Student: The target is a thioesterase domain-containing protein from Micrococcaceae.

Target sequence: MEATAEAQFREELFAAGVPEHLHGWLADYGIGALVVKMGIRFLEMSPERCVATMPVEGNTQVAGILHGGAHVVLAETLGSFAAGMHAGPGRQALGIEVGATHHRAVSAGTVTGTCTAIHLGRTVATHEIVMTDEQGRRLSTARITNLIRDTGR

Starting minibinder: SSENELTLHDVKFLRTMFSAFARGQIEITPENLRIFEPYMDLVEANSPREASLIREAREAAEAGEEERLDELIDELAEAFERIYRRKKAEQ

Predicted structure:
């Protein structure tokens, strides 16, 4: 189990036996502990468009460039929340596919993920997520598909 | 089950979003606060005080009243945490 700041993620922390003194560093936002640890911050949130940022620092691979998997986490995060908002009350989005192609490395600064809707259907939503550097250069391109279904009542 | 009832999933979503706003994970803007619009009828039916607070938060955001907005978001985050815990305990 992982530690994060100012946790309200008590159920998962408790289940894992996390010592109480670490609870102040853990957070339960429902957005996910990984999102918090990676420093992801949302600037825009809507079913049609979500924008978030992620620092390169703290998310690098051994060679000092942004880990390719970090792009995928940012993309998954953006697309899942966009689809969840599309689903609305009484329904939920279930991610069934995410894929990404990495075009360019980045070693410093901030990555911006821009998620835009390709299709917002009753039962399926698809989004494209483009990751760019501070100069607007395309770093990675991702696509995610979510199923939209009723929640159990 | 009631058609006007917030589901556990709905309450978890609302709690998650208000917590994220309160912790600075999502920028508090009038546009971003529109994520709650589809939920307003259900919130009004289940938690009318909180529905009023959401409307006040949108008004404060549009008016640029940053201190009032921060206080309203903190109150909403606390309120939906309590609502979530109560709803989860009913499972």
């Amino acid at each position: 189990m992982e530690a994060t700041a100012e946790a309200q993620f008590r159920e998962e922390l408790f289940a894992a036996g996390v010592p109480e003194h670490l609870h102040g560093w853990l957070a339960d936002y429902g957005i996910g502990a990984l999102v918090v640890k990676m420093g992801i911050r949302f600037l825009e949130m809507s079913p049609e468009r979500c924008v978030a940022t992620m620092p390169v620092e703290g998310n690098t691979q051994v060679a000092g460039i942004l880990h390719g998997g970090a792009h995928v986490v940012l993309a998954e995060t953006l697309g899942s929340f966009a689809a969840g908002m599309h689903a609305g009350p009484g329904r939920q989005a279930l991610g069934i596919e995410v894929g990404a192609t990495h075009h360019r490395a980045v070693s410093a600064g901030t990555v911006t993920g821009t998620c835009t809707a390709i299709h917002l259907g009753r039962t399926v939503a698809t989004h494209e997520i483009v990751m760019t550097d501070e100069q607007g250069r395309r770093l990675s391109t991702a696509r995610i598909t979510n199923l939209i279904r009723d929640t159990g009542r | 089950s009631s058609e006007n009832e917030l589901t556990l999933h709905d309450v978890k979503f609302l709690r998650t979003m208000f917590s994220a706003f309160a912790r600075g994970q999502i920028e508090i803007t009038p546009e971003n606060l529109r994520i709650f619009e589809p939920y307003m009828d259900l919130v009004e039916a289940n938690s009318p005080r909180e529905a009023s607070l959401i409307r006040e938060a949108r008004e404060a955001a549009e008016a640029g009243e940053e201190e009032r907005l921060d206080e309203l978001i903190d109150e909403l985050a606390e309120a939906f945490e309590r609502i979530y815990r109560r709803k989860k305990a009913e499972q």

Tutor: All the structures and outcomes we discuss are computed predictions, plausible but unconfirmed by measurement.

Student: The binder's loop residue Glu27 makes a backbone-to-backbone hydrogen bond with target Phe42. How does Glu27 to Arg stack up against the starting design?

Tutor: Roughly level in predicted binding, so it is not kept. Arg27 retains the bond and leans on target Leu43, and the binder shifts position. A backbone bond needs no particular side chain, which may explain the tolerance.

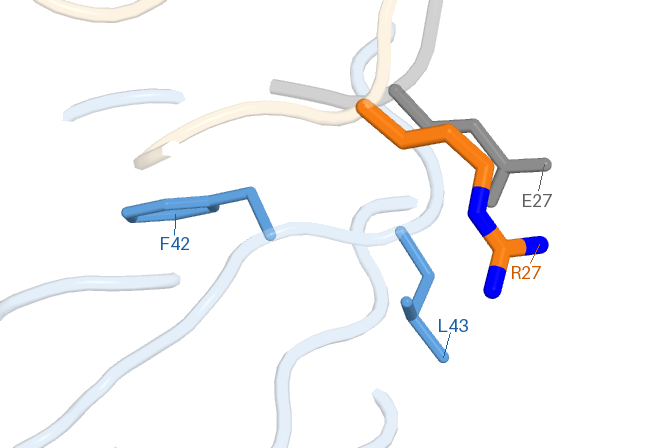
Glu27 to Arg beside target Phe42 and Leu43, with the old side chain gray, the new one orange and target residues blue. Each close-up shows one of several predicted models, with close polar atoms joined by dashes; only those that persist from model to model count as bonds in the text.

Student: In the binder's first helix, Phe13 rests on target Met85 and Arg23 grazes target Tyr29. Phe13 to Tyr, Arg23 to Gln and Glu27 to Asp together: gain, loss or wash?

Tutor: A predicted loss, so we keep the starting design. The variant cannot be placed reliably on the target, leaving no contacts to interpret, and no single mutation can be blamed.

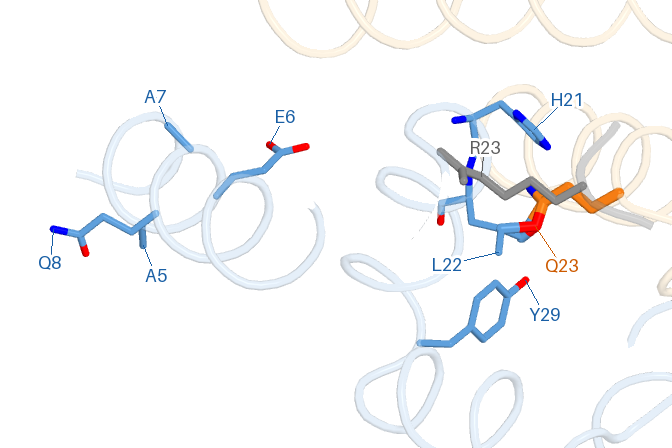
Arg23 to Gln, with target residues including Leu22 and Tyr29.

Student: Ser19, in the same helix, has no consistent target contact. I need a binder at least as good as the start. Does Ser19 to Asn clear that bar?

Tutor: Yes, it is predicted to match it, though a tie is not carried forward. Asn19 just brushes target Gly30. Elsewhere, binder Phe13 leaves target Met85, while binder Arg85 escapes the like charge of target Arg10, changes that may offset each other.

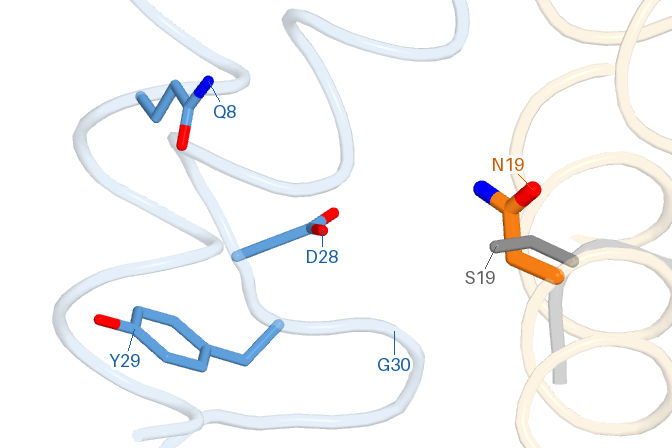
Ser19 to Asn near target Asp28, Tyr29 and Gly30.

Student: The binder's loop residue Gln25 touches target Ile31 and pairs backbones with Phe42. Binder Glu31, in the second helix, lacks a steady partner, like Ser19. Does combining Ser19 to Thr, Gln25 to Phe and Glu31 to Arg outperform the start?

Tutor: Yes, in the predictions it does, becoming the best design so far. Phe25 keeps the backbone bond and lies against target Ile31, Val36 and Arg41. Arg31 forms a salt bridge with target Glu44, and Thr19 skims target Tyr29. Binder Thr16 also gains a hydrogen bond to target Gly30's backbone, and binder Glu27 meets target Leu43. An aromatic ring plausibly suits that largely nonpolar patch, but this variant alone cannot divide the credit.

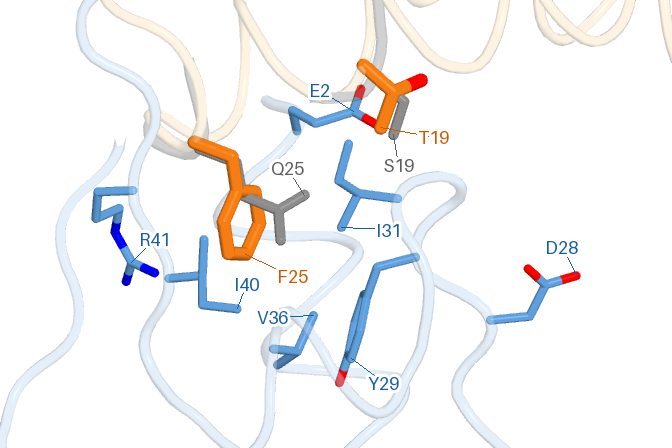
Gln25 to Phe and Ser19 to Thr, with target Tyr29, Ile31, Val36 and Arg41.

Student: Could reverting Arg31 to Glu, giving up the bridge to target Glu44, cost the binder some grip?

Tutor: No, the predicted grip stays as before, although Glu31 finds no lasting contact. The bridge seems to add little, perhaps because water competes for the charges. That points to Phe25, Thr19 or both for the earlier gain. The best design so far keeps Arg31.

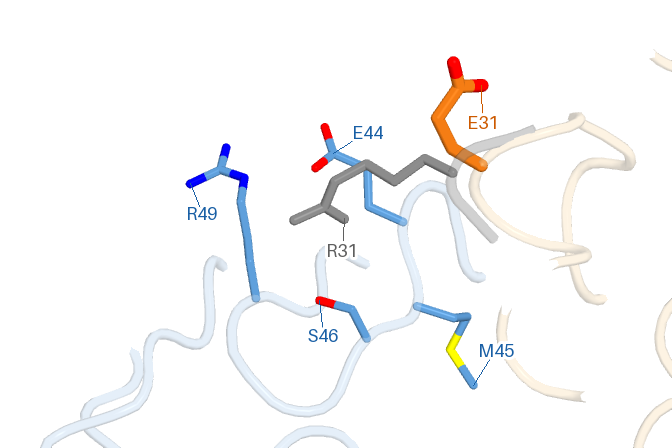
Arg31 to Glu near target Glu44 and Arg49.

Student: Glu78, in the binder's fourth helix, has no regular partner on the target. How does Glu78 to Leu compare with the best design so far?

Tutor: About level in computed binding, so Glu78 stays. Leucine only grazes target Glu12, probably burying too little surface to matter.

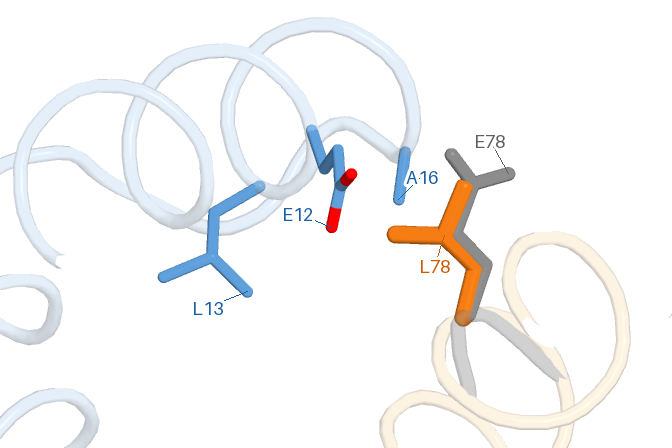
Glu78 to Leu near target Glu12, Leu13 and Ala16, with the earlier binder overlaid on the new pose.

Student: Binder Met17, in the first helix, touches target Phe81, and binder Ile26, in the loop, sits against target Phe42 and Met45. Met17 to Tyr, Ile26 to Val and Glu78 to Gln: gain, loss or wash?

Tutor: A predicted loss, and none is kept. Tyr17 touches target Met45 as well as Phe81, Val26 keeps isoleucine's partners, and Gln78 makes no steady contact. The rigid tyrosine may fit poorly, or valine may underfill its space, but the contacts do not settle it.

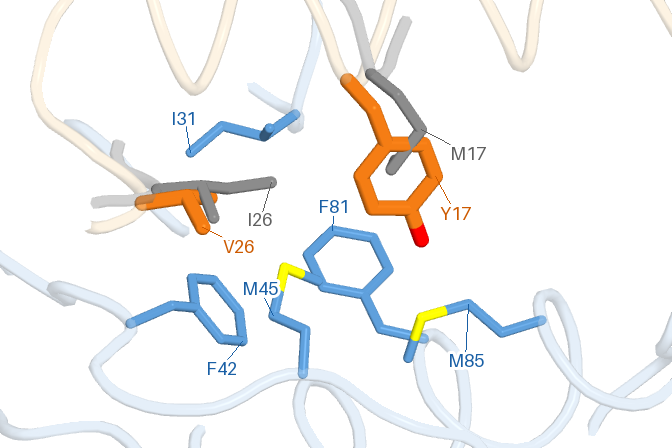
Met17 to Tyr and Ile26 to Val, with target Phe42, Met45 and Phe81.

Student: Binder Phe25 covers target Ile31, Val36 and Arg41 and bonds to Phe42's backbone. Is Phe25 to Glu at least as good as the best design so far?

Tutor: No, it is predicted to fall far short, and no dependable bound arrangement emerges. Replacing the ring with a charge probably sacrifices nonpolar packing that nearby Arg41 cannot make up for. Phe25 stays.

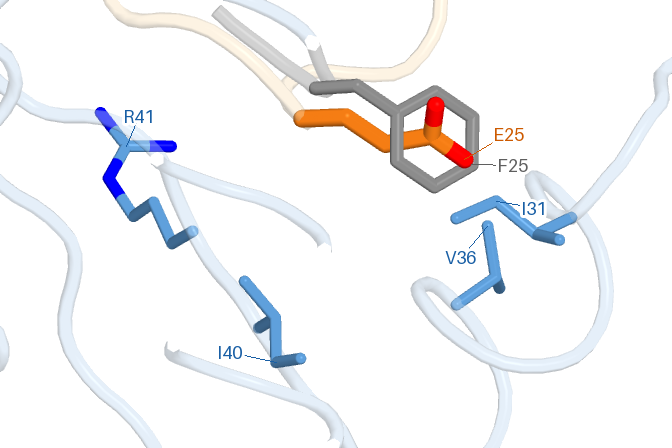
Phe25 to Glu, with target Ile31, Val36, Ile40 and Arg41.

Student: Glu81, in the binder's fourth helix, makes no stable contact. Does Glu81 to Tyr outperform the best design so far?

Tutor: Yes, it is predicted to bind better, and we carry it forward. Tyr81 settles against target Trp25, while binder Arg23 gains contact with target Phe9 and a hydrogen bond to Leu26's backbone. Ring-against-ring packing likely gives the fourth helix its own foothold.

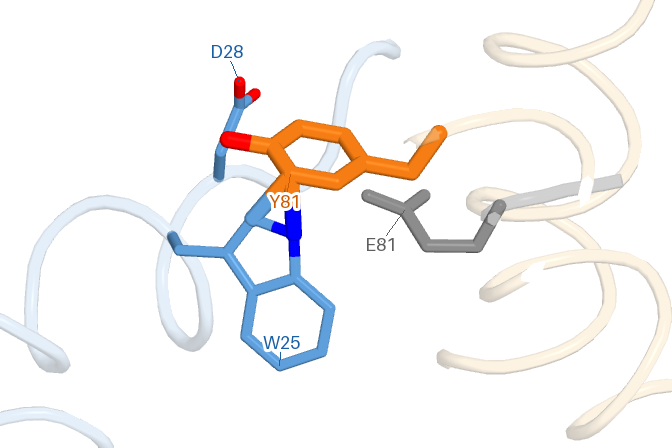
Glu81 to Tyr beside target Trp25 and Asp28.

Student: Binder Ile26 still sits against target Phe42 and Met45. Could Ile26 to Tyr cost some grip?

Tutor: Yes, the modelled grip loosens greatly, so Ile26 stays. Tyrosine keeps both partners and reaches target Phe81, but binder Arg23 loses target Phe9. The large ring and its hydroxyl may be hard to accommodate among these hydrophobic residues. Touching more residues need not mean fitting better.

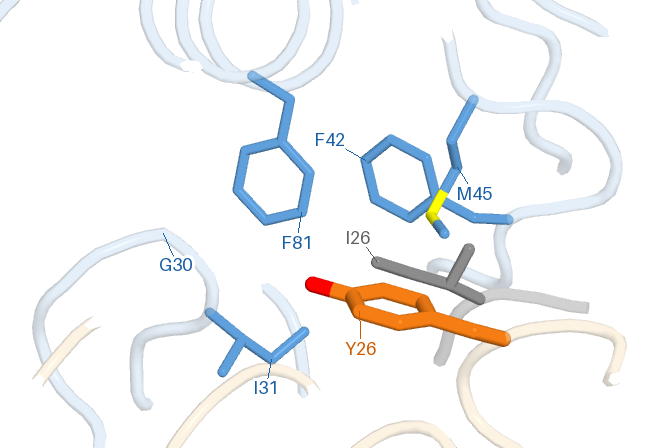
Ile26 to Tyr, with target Phe42, Met45 and Phe81.

Student: Ala20, in the binder's first helix, lies against target Ile31. Where does Ala20 to Val stand against the best design so far?

Tutor: Far behind in predicted binding, so it is dropped. Val20 still touches Ile31, and binder Met17 gains target Met45, but binder Glu27 loses both its backbone bond to target Phe42 and its contact with Leu43. The branched side chain probably acts as a wedge, lifting part of the loop away.

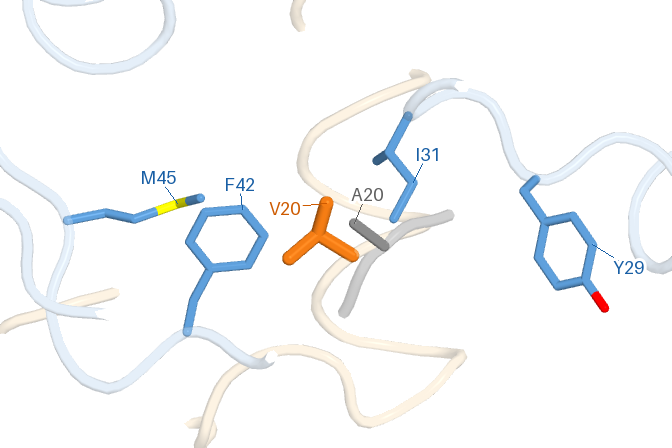
Ala20 to Val, with target Ile31, Phe42 and Met45.

Student: In the best design so far, Glu27 has that bond to target Phe42 and touches Leu43. Glu27 to Arg in this setting: gain, loss or wash?

Tutor: A predicted gain, and it is adopted. Arg27 has the same partners, so the contacts do not explain why. This mutation made no clear difference in the starting design, which suggests its value depends on the rest of the binder.

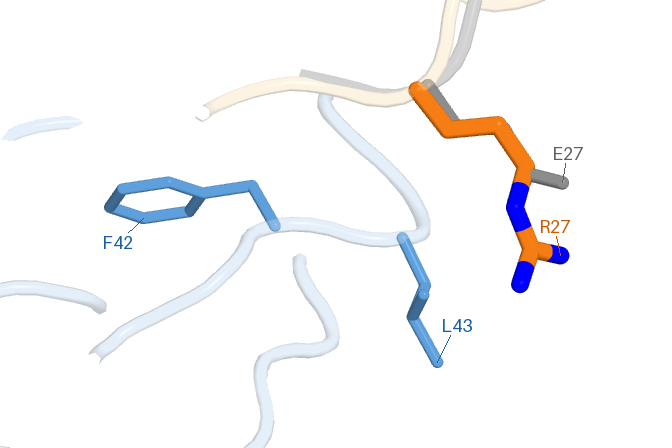
Glu27 to Arg beside target Phe42 and Leu43.

Student: Binder Tyr81 now touches target Gly24, Trp25 and Asp28. Does Tyr81 to Lys at least match the best design so far?

Tutor: No, its computed binding falls far short, so Tyr81 remains. Lysine finds no steady partner, even with Asp28 nearby. Binder Ala22 and Ala77 both lose target Trp25, and binder Arg23 loses its bond to target Leu26. The ring appears to support this whole patch in a way neither glutamate nor lysine does.

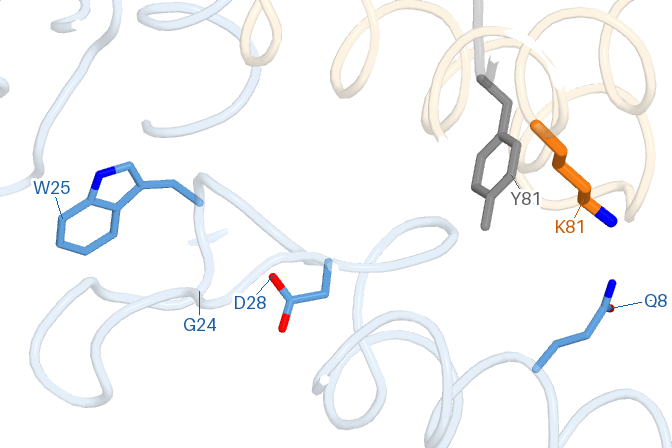
Tyr81 to Lys, with target Gly24, Trp25 and Asp28.

Student: Binder Glu78 has also come to rest on target Trp25. Does Glu78 to Trp outperform the best design so far?

Tutor: No, it is predicted to underperform by a wide margin and is set aside. Trp78 contacts target Phe9 instead, while binder Ala22 loses Trp25 and binder Tyr81 loses target Asp28. Leucine was tolerated here before Tyr81 arrived, so the bulkier ring may be disturbing packing that has formed since.

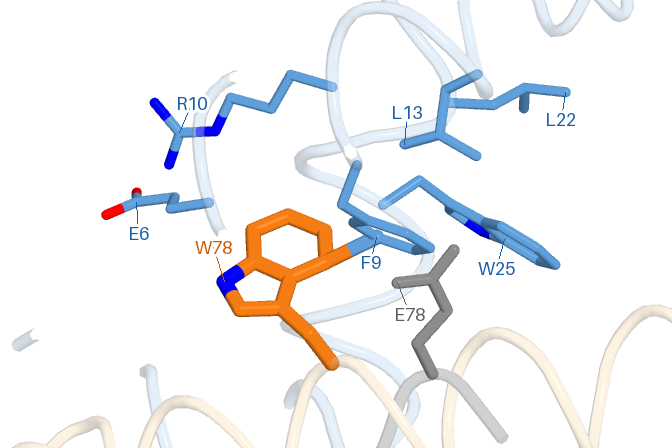
Glu78 to Trp, with target Phe9, Leu22 and Trp25.

Student: Binder Ala22 touches target Trp25, binder Arg23 meets target Tyr29 and bonds to Leu26, and binder Phe25 occupies its patch around target Val36. Could Ala22 to Met, Arg23 to Lys and Phe25 to Trp weaken the hold?

Tutor: Yes, the predicted hold loosens, so none is adopted. Met22 still touches Trp25. Lys23 bonds to the backbones of target Leu26 and Asp28 but leaves Tyr29, which the binder's new tryptophan adds to phenylalanine's former contacts. Binder Thr7 also reaches target Arg153. These contacts offer no clear cause, and the mutations' effects cannot be separated.

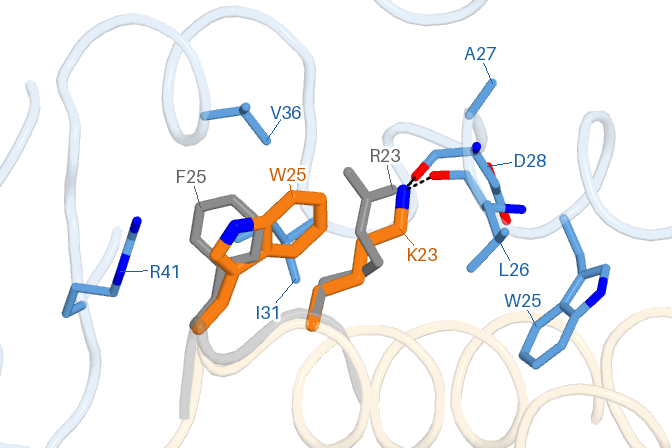
Phe25 to Trp and Arg23 to Lys, with target Leu26, Asp28, Ile31, Val36 and Arg41.

Student: Binder Met17 rests on target Phe81. How does Met17 to Gln stack up against the best design so far?

Tutor: Far behind, by prediction, so Met17 stays. Gln17 loses Phe81 and only brushes target Met45. Binder Asn32 gains packing against Met45, but binder Glu78 leaves target Trp25, and binder Arg31 nears the like charge of target Arg49. Glutamine is close to methionine in size, so its polarity is the likely problem.

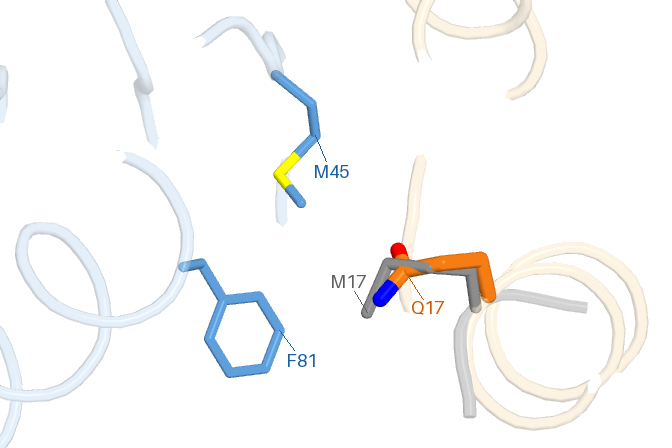
Met17 to Gln beside target Met45 and Phe81.

Student: Binder Asp10, in the first helix, touches target Pro89 and bonds to Gly90's backbone. Binder Ala20 meets target Ile31, and the binder loop's Gly24 skims target Arg41. Asp10 to Ala, Ala20 to Asp and Gly24 to Glu: gain, loss or wash?

Tutor: A large predicted loss, with no trustworthy placement on the target, so all are discarded. Removing a hydrogen bond, pressing a charge against Ile31 or restricting the loop could each contribute.

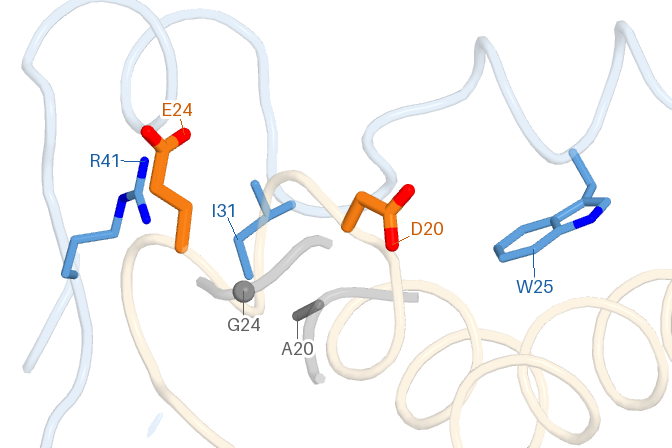
Ala20 to Asp and Gly24 to Glu near target Trp25, Ile31 and Arg41, with the variant overlaid on the earlier design's pose.

Student: Which design comes out best overall?

Tutor: The one carrying Ser19 to Thr, Gln25 to Phe, Glu27 to Arg, Glu31 to Arg and Glu81 to Tyr. It is predicted to bind far better than the start, with a confidently modelled interface.

Final sequence: SSENELTLHDVKFLRTMFTAFARGFIRITPRNLRIFEPYMDLVEANSPREASLIREAREAAEAGEEERLDELIDELAEAFYRIYRRKKAEQ

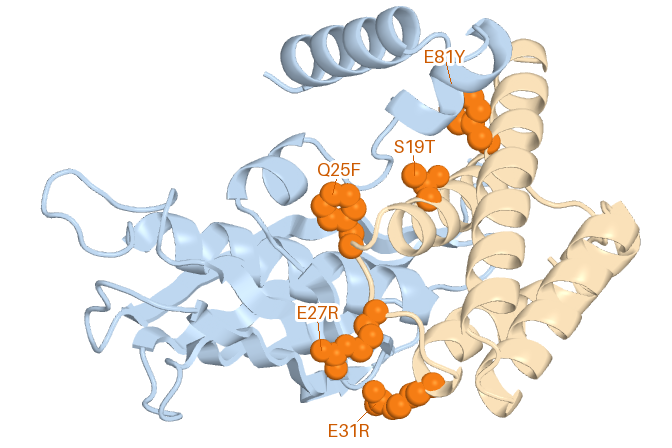
The final complex, with the target pale blue, the binder pale orange and side chains that differ from the start as orange spheres.

Student: So what does this target want from a binder?

Tutor: The predictions favor a closely fitted hydrophobic center: methionine at binder position 17 against target Phe81, a small alanine at 20 against Ile31, and isoleucine at 26 against Phe42 and Met45. They also favor aromatic anchors, with phenylalanine at 25 over target Ile31, Val36 and Arg41, and tyrosine at 81 on target Trp25.

The binder's loop pairs its backbone with target Phe42 at positions 25 and 27, with arginine preferred at 27 in the improved design. Binder Asp10, Ile35, Pro38, Tyr39 and Leu42 cover the target's stretch from Met85 to Gly90, though none is tested alone. The salt bridge from binder position 31 looks dispensable.

The predictions argue against charges at binder positions 25 and 81, a polar amide at 17, extra bulk at 20 and 26, and tryptophan at 78.